Researcher: A glutamate, flanked by an aspartate and an arginine, sits on a helix at this site on TrkA, the Trk system potassium uptake protein from Halobacteria.

The target sequence is: MSHNYTESADDESTTEPGGADYYVLGGGVLGVAVARRLREREHTAVVVDDTVSTADVPVVDAAPTDTDALRDAGLSAASTAIVATCSDERNLLVAQLIRARFDGLRVVVLANADGRVGVFADAGHEPVCVTSAISDAVAEHV

The starting minibinder, 74 residues long, is: SLALVYRIWVEIYRLFKKQQDAASSGEERRELPAFAKGVIRELLKALRDQGVVIPPSVTVDSVYNAREEIIAAN

The two are predicted to dock like this:
Amino acid sequence: MSHNYTESADDESTTEPGGADYYVLGGGVLGVAVARRLREREHTAVVVDDTVSTADVPVVDAAPTDTDALRDAGLSAASTAIVATCSDERNLLVAQLIRARFDGLRVVVLANADGRVGVFADAGHEPVCVTSAISDAVAEHV
Amino acid sequence: SLALVYRIWVEIYRLFKKQQDAASSGEERRELPAFAKGVIRELLKALRDQGVVIPPSVTVDSVYNAREEIIAAN
Repeated sequence: MSHNYTESADDESTTEPGGADYYVLGGGVLGVAVARRLREREHTAVVVDDTVSTADVPVVDAAPTDTDALRDAGLSAASTAIVATCSDERNLLVAQLIRARFDGLRVVVLANADGRVGVFADAGHEPVCVTSAISDAVAEHV
Repeated sequence: SLALVYRIWVEIYRLFKKQQDAASSGEERRELPAFAKGVIRELLKALRDQGVVIPPSVTVDSVYNAREEIIAAN
């Protein structure tokens, strides 16, 4: 259920799409959840996705593979890009494009399949294995 | 640009070949071609979405099968 449309009263944030410290590239369930958690921790974060129509976080309407759009959205001034699409193939492509176009940017890449963590690590990225993160969290509750 | 995307593909392909040479099982080796083709598919999609006209002769398979020539040329 979408929120009741106006956010003016409770939104003291001056953060706008294109001015955040964190860019979450990919607006599926996981990407939106990551952005939400960052904002709950008082970070500025936006989601980049051209297929998401609504979300409870700011969204830049652009494809994660479109590096010109990423630059126009302010990624050059950000601290971190989090590559979080549901496709490991797209995540590798996006990570490589970001590294080629944006010097000095920290890139964290979500690996949706366990077997892909090695590929991302060998490419020099900071991989986060989704399956391992979830299983570790569950094991900590026992 | 096309030049940037081409250079990114060369880097990805060299990474893929390194992973394939290091693979310890037949299943692992078989899965790597599918992954590489998936990356090519995403690359071609990104080019089309950005308005690049892709000739009909350029397909996921044709790019993948040309991989050794691409590395040798760079």

Modeller: Every structure and binding outcome here is a computed prediction, with none measured. All mutations are in the binder, which meets the target through its first two helices.

Researcher: What would you expect Gly38→Arg to do to binding strength?

Modeller: Probably weaken it greatly. Gly38, on helix 2, just grazes target Glu89, and with arginine the binder cannot be placed reliably. Crowding is a possible cause.

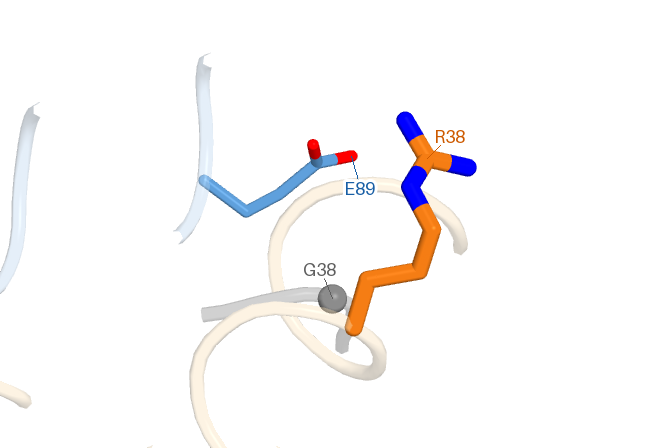
Gly38→Arg laid onto the parent's pose near target Glu89, with the old side chain gray, the new one orange and the target blue. In every panel, a dashed line is a polar contact in that particular model; the text goes by what most predictions agree on, which may be fewer bonds.

Researcher: Does Gln19→Lys favour binding or disfavour it?

Modeller: The prediction favours it. On helix 1, glutamine hydrogen-bonds to target Asp122. Lysine keeps the contact with target Val119 and forms a salt bridge with Asp122, so charge pairing likely explains the gain. Lys19 joins the parent sequence, the best so far, on which each new design builds.

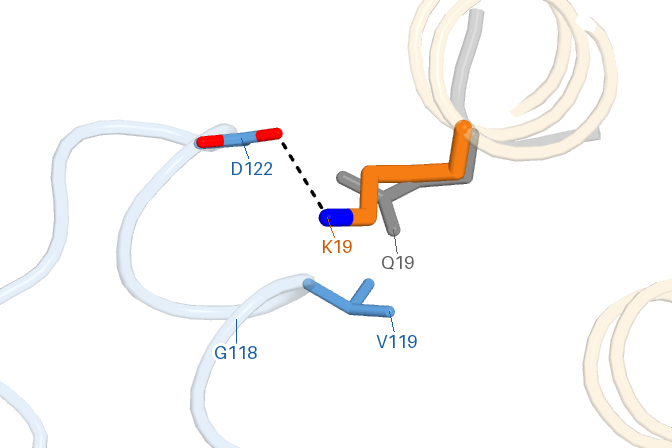
Gln19→Lys beside target Gly118, Val119 and Asp122.

Researcher: Would a Lys19→His design lose grip on the target?

Modeller: Yes, its predicted grip loosens. Histidine touches target Gly118 and Val119 but, being mostly uncharged, offers Asp122 a hydrogen bond in place of the salt bridge. Lysine stays.

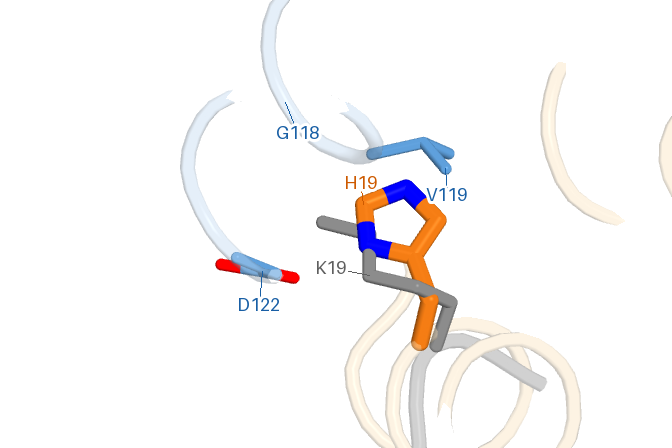
Lys19→His beside target Gly118, Val119 and Asp122.

Researcher: What should Leu4→Asp + Glu11→Thr do to binding, if anything?

Modeller: I expect them to weaken it. On helix 1, position 4 trades packing against target Arg101 for a salt bridge, while the shorter Thr11 loses the hydrogen bond to target Gln96. Either change could carry the cost.

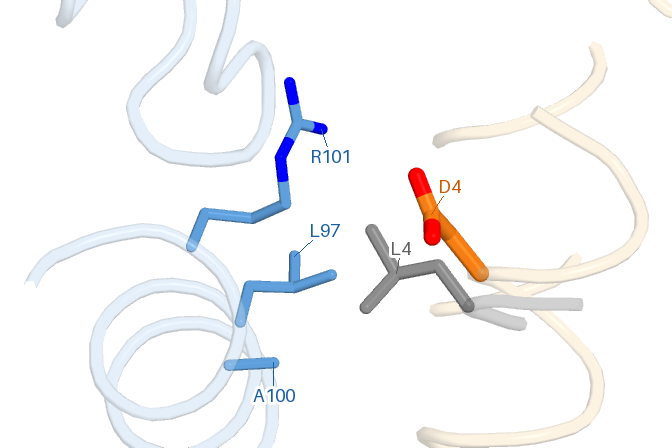
Leu4→Asp with target Leu97, Ala100 and Arg101.

Researcher: Is binding favoured or disfavoured by Phe35→Tyr?

Modeller: Strongly disfavoured, as modelled. Both rings, on helix 2, lie against target Asp88, Glu89, Leu92, Arg116 and Val119, and tyrosine adds a hydrogen bond to the Asp88 backbone. However, binder Ile8 and Leu15 lose hydrophobic contacts while Ile12 gains contact, suggesting that helix 1 sits less well in this design.

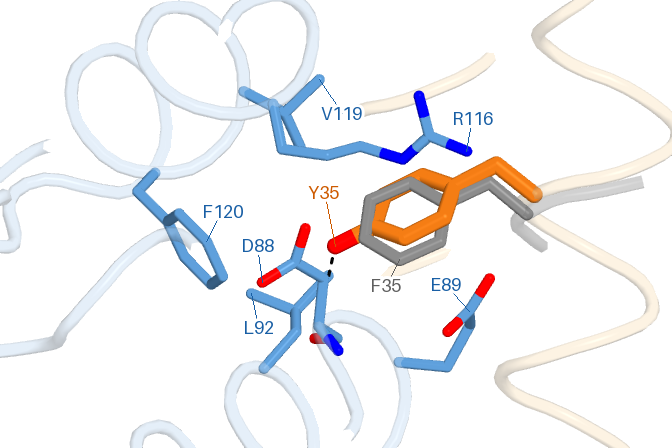
Phe35→Tyr among target Asp88, Glu89, Leu92, Arg116, Val119 and Phe120.

Researcher: If Leu4→Val + Val39→Asn were made, would the binder lose its hold?

Modeller: Yes, its computed hold is far weaker. Val4 still touches target Arg101. On helix 2, Asn39 replaces valine's packing against target Glu89 with a hydrogen bond to its backbone. I suspect the lost packing, though this design cannot separate the mutations.

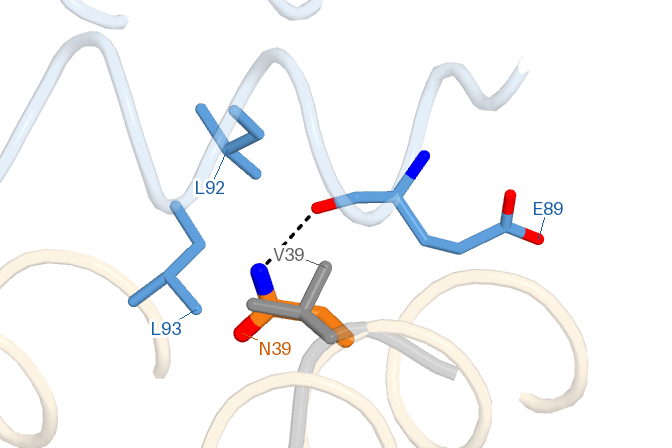
Val39→Asn with target Glu89, Leu92 and Leu93.

Researcher: Does Gly38→Asn help binding or hinder it?

Modeller: It is predicted to hinder it. Asparagine rests against target Glu89 and hydrogen-bonds to it, but binder Phe35 loses touch with target Val119. Taken with the arginine result, this suggests there is little room for a side chain here.

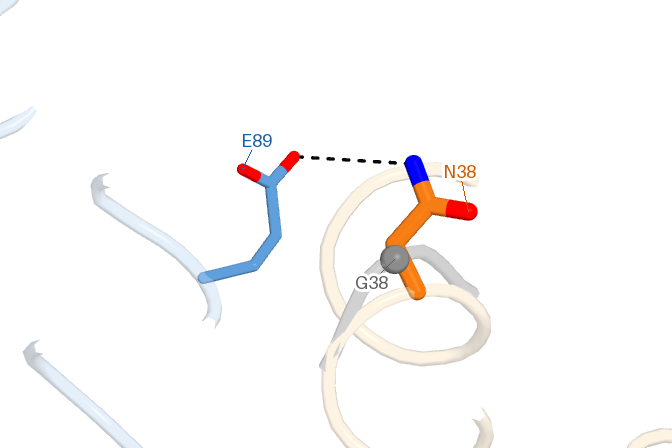
Gly38→Asn next to target Glu89.

Researcher: How would you expect Glu42→Leu to affect binding?

Modeller: It should weaken it, by the prediction. Leucine on helix 2 still lies against target Glu89 and Arg90, but cannot make glutamate's salt bridge to Arg90. That loss seems to outweigh the relief of binder Lys45 no longer sitting near the same positive charge.

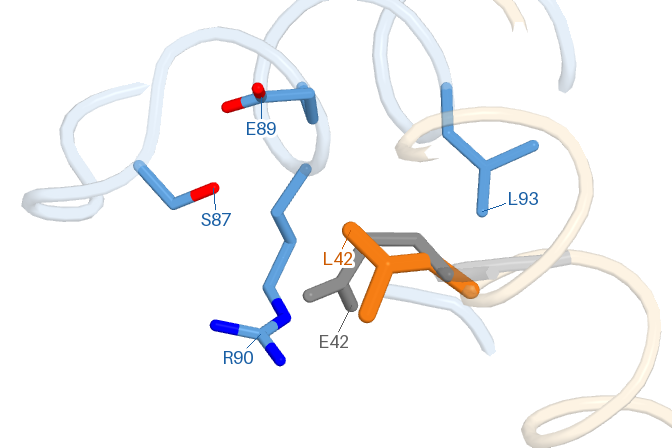
Glu42→Leu with target Ser87, Glu89, Arg90 and Leu93.

Researcher: Does Pro33→Ala work for binding or against it?

Modeller: For it, in the prediction, so Ala33 enters the parent sequence. Neither residue keeps contact with the target, although nearby binder Phe35 exchanges target Leu92 for Phe120. The contacts offer no clear explanation. Proline lacks the backbone hydrogen used in helical bonding, so alanine may let helix 2 settle better.

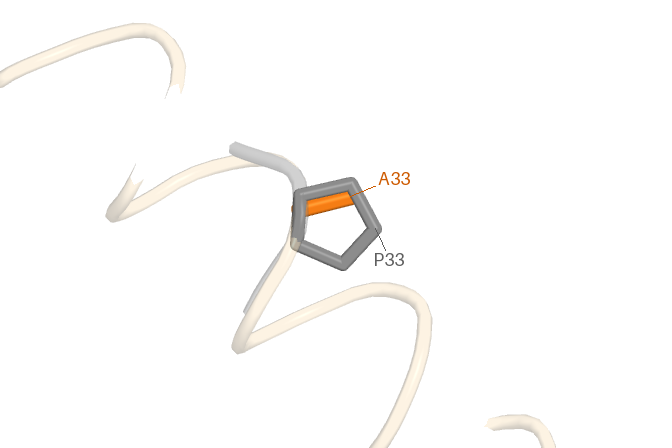
Pro33→Ala, with no target residue close enough to draw.

Researcher: Would Ala46→Glu loosen the binder's grip?

Modeller: No, its modelled grip stays about the same. Glutamate on helix 2 keeps alanine's contact with target Thr65 and adds a hydrogen bond, perhaps only repaying the cost of shedding water. The parent sequence keeps alanine.

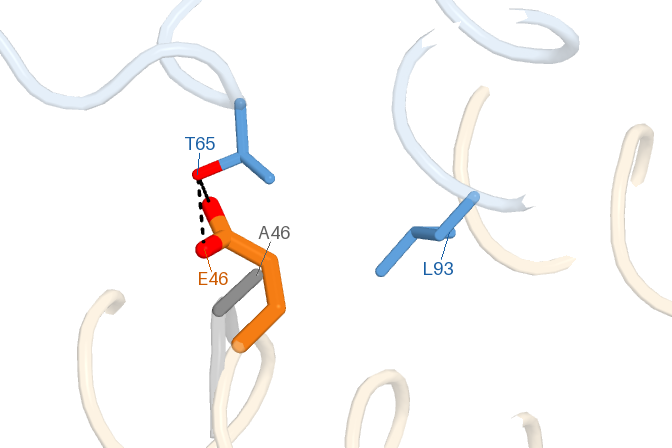
Ala46→Glu near target Thr65 and Leu93.

Researcher: What change in binding would you expect from Ile8→Val + Leu32→Tyr?

Modeller: Probably next to none. Valine on helix 1 meets target Gln96 and Leu97 as isoleucine does. Tyr32, on helix 2, leans on target Val119, which leucine only brushes. The extra contact brings no clear benefit in this pairing, and neither mutation is adopted here.

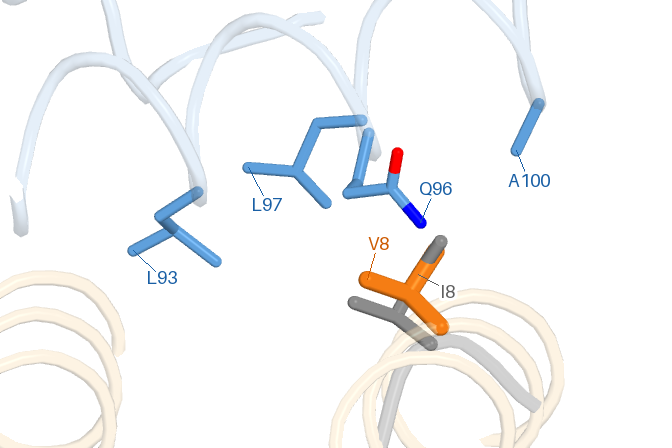
Ile8→Val with target Leu93, Gln96, Leu97 and Ala100.

Researcher: Does Phe16→Ile favour binding or disfavour it?

Modeller: Neither, the prediction suggests. Isoleucine on helix 1 gives up the ring's contacts with target Leu92 and Val119. Among other shifts, binder Ile12 and Phe35 pick up Leu92, which may compensate. Phe16 remains.

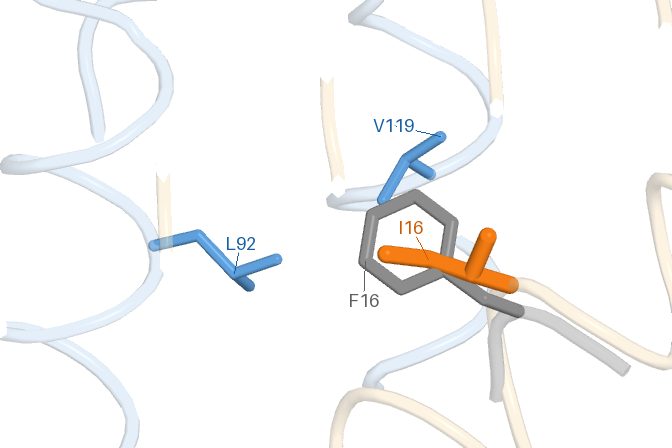
Phe16→Ile near target Leu92 and Val119.

Researcher: Would an Ile8→Arg + Leu15→Tyr design hold the target less tightly?

Modeller: Yes, its expected hold is much looser. Arg8 loses the packing against target Gln96 and scarcely reaches Leu97. Further along helix 1, Tyr15 retains target Val119 and Asp122 but loses Ala123. Binder Glu11 also loses its hydrogen bond to target Gln96. The larger side chains may unseat this helix, but neither can be singled out.

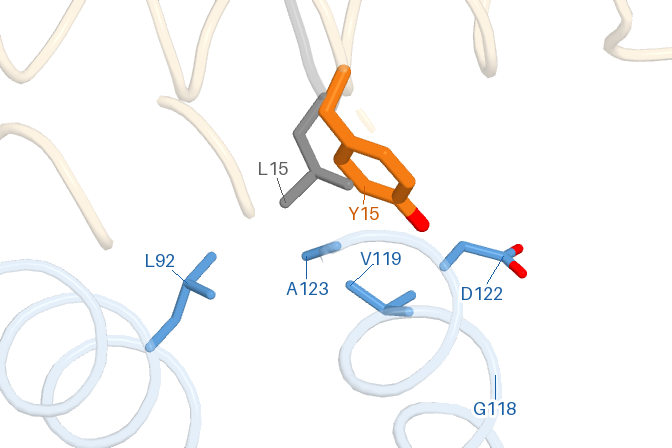
Leu15→Tyr among target Leu92, Gly118, Val119, Asp122 and Ala123.

Researcher: What would Phe35→Tyr do to binding now that the parent sequence carries Ala33?

Modeller: I expect little change. Tyrosine again hydrogen-bonds to the backbone of target Asp88, and keeps the ring's contacts except Phe120. This time helix 1 loses nothing, so the earlier penalty appears to depend on having Pro33. With no gain, phenylalanine stays.

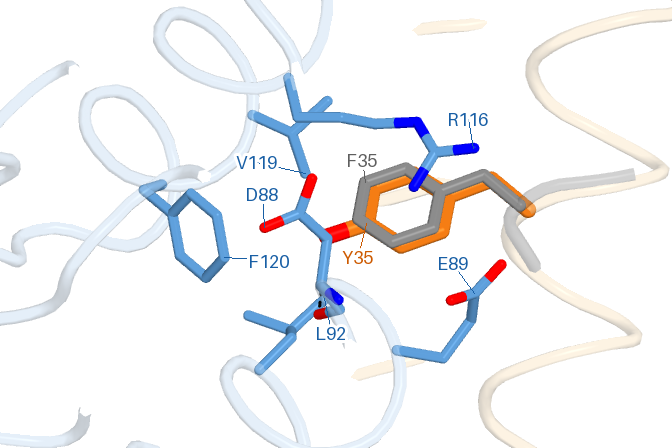
Phe35→Tyr with target Asp88, Glu89, Leu92, Arg116, Val119 and Phe120.

Researcher: Is Ile8→Val + Trp9→Leu favourable or unfavourable for binding?

Modeller: Favourable, as computed, and both join the parent sequence. Val8 preserves the contacts with target Gln96 and Leu97, while position 9 has no lasting target contact before or after. Binder Val39 now reaches target Leu92 and Leu93, and binder Gln50 hydrogen-bonds to the backbone of target Thr65. Smaller side chains on helix 1 may let helix 2 fit closer, though the credit belongs to the pair.

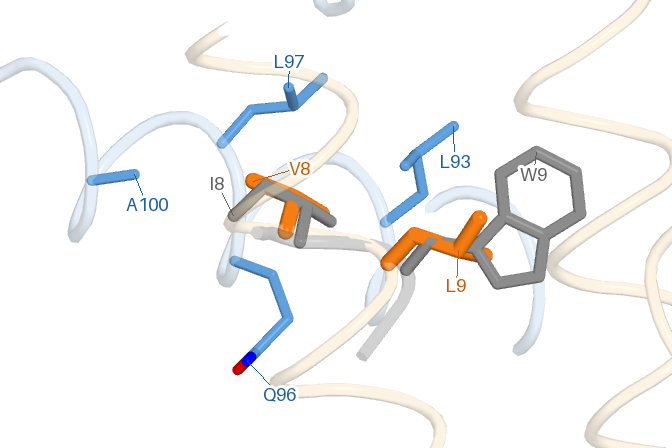
Ile8→Val + Trp9→Leu with target Leu93, Gln96, Leu97 and Ala100.

Researcher: With Val39→Asn alone, would this binder lose grip?

Modeller: Yes, its predicted grip slackens. Asparagine hydrogen-bonds to the backbone of target Glu89 but forfeits valine's packing against Glu89, Leu92 and Leu93. A nonpolar side chain seems better suited to those leucines, and Val39 is kept.

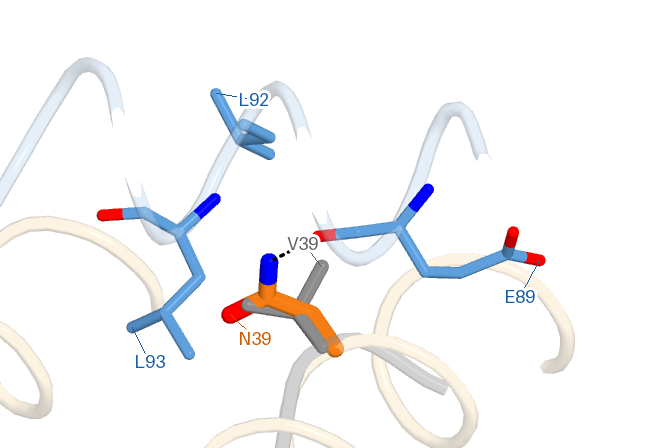
Val39→Asn beside target Glu89, Leu92 and Leu93.

Researcher: Which design comes out best overall?

Modeller: The one carrying Ile8→Val + Trp9→Leu + Gln19→Lys + Pro33→Ala. It is predicted to bind far better than the start, with a confidently modelled interface.

Its sequence is: SLALVYRVLVEIYRLFKKKQDAASSGEERRELAAFAKGVIRELLKALRDQGVVIPPSVTVDSVYNAREEIIAAN

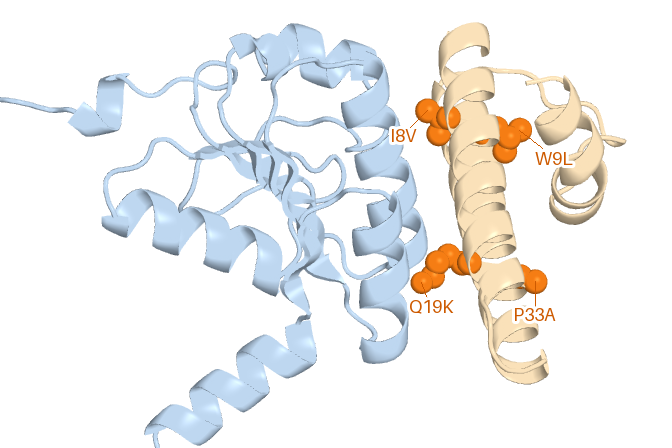
The whole final complex, with the target pale blue, the binder pale orange and side chains that differ from the start as orange spheres.

Researcher: What does this target want from a binder?

Modeller: The predictions favour nonpolar side chains over target Leu92, Leu93, Leu97 and Val119, supplied by binder Leu4, Val8, Leu15, Phe16, Phe35, Val39 and Leu43, with isoleucine tolerated at 16. Around that patch they favour complementary charges: binder Lys19 for target Asp122, and binder Glu42 near target Arg90, although the latter pair shows only packing in the final complex. Binder Glu11 and Gln50 supply hydrogen bonds. Away from the interface, alanine is preferred to proline at 33, and Leu9 does well alongside Val8.

They argue against replacing Gly38 with arginine or asparagine, putting asparagine at 39, removing the charge at 19 or 42, and combining Asp4 with Thr11 or Arg8 with Tyr15. Tyrosine at 35 is at best neutral. Added hydrogen bonds at 35, 38, 39 and 46 bring no predicted gain, so preserving close packing looks the safer priority.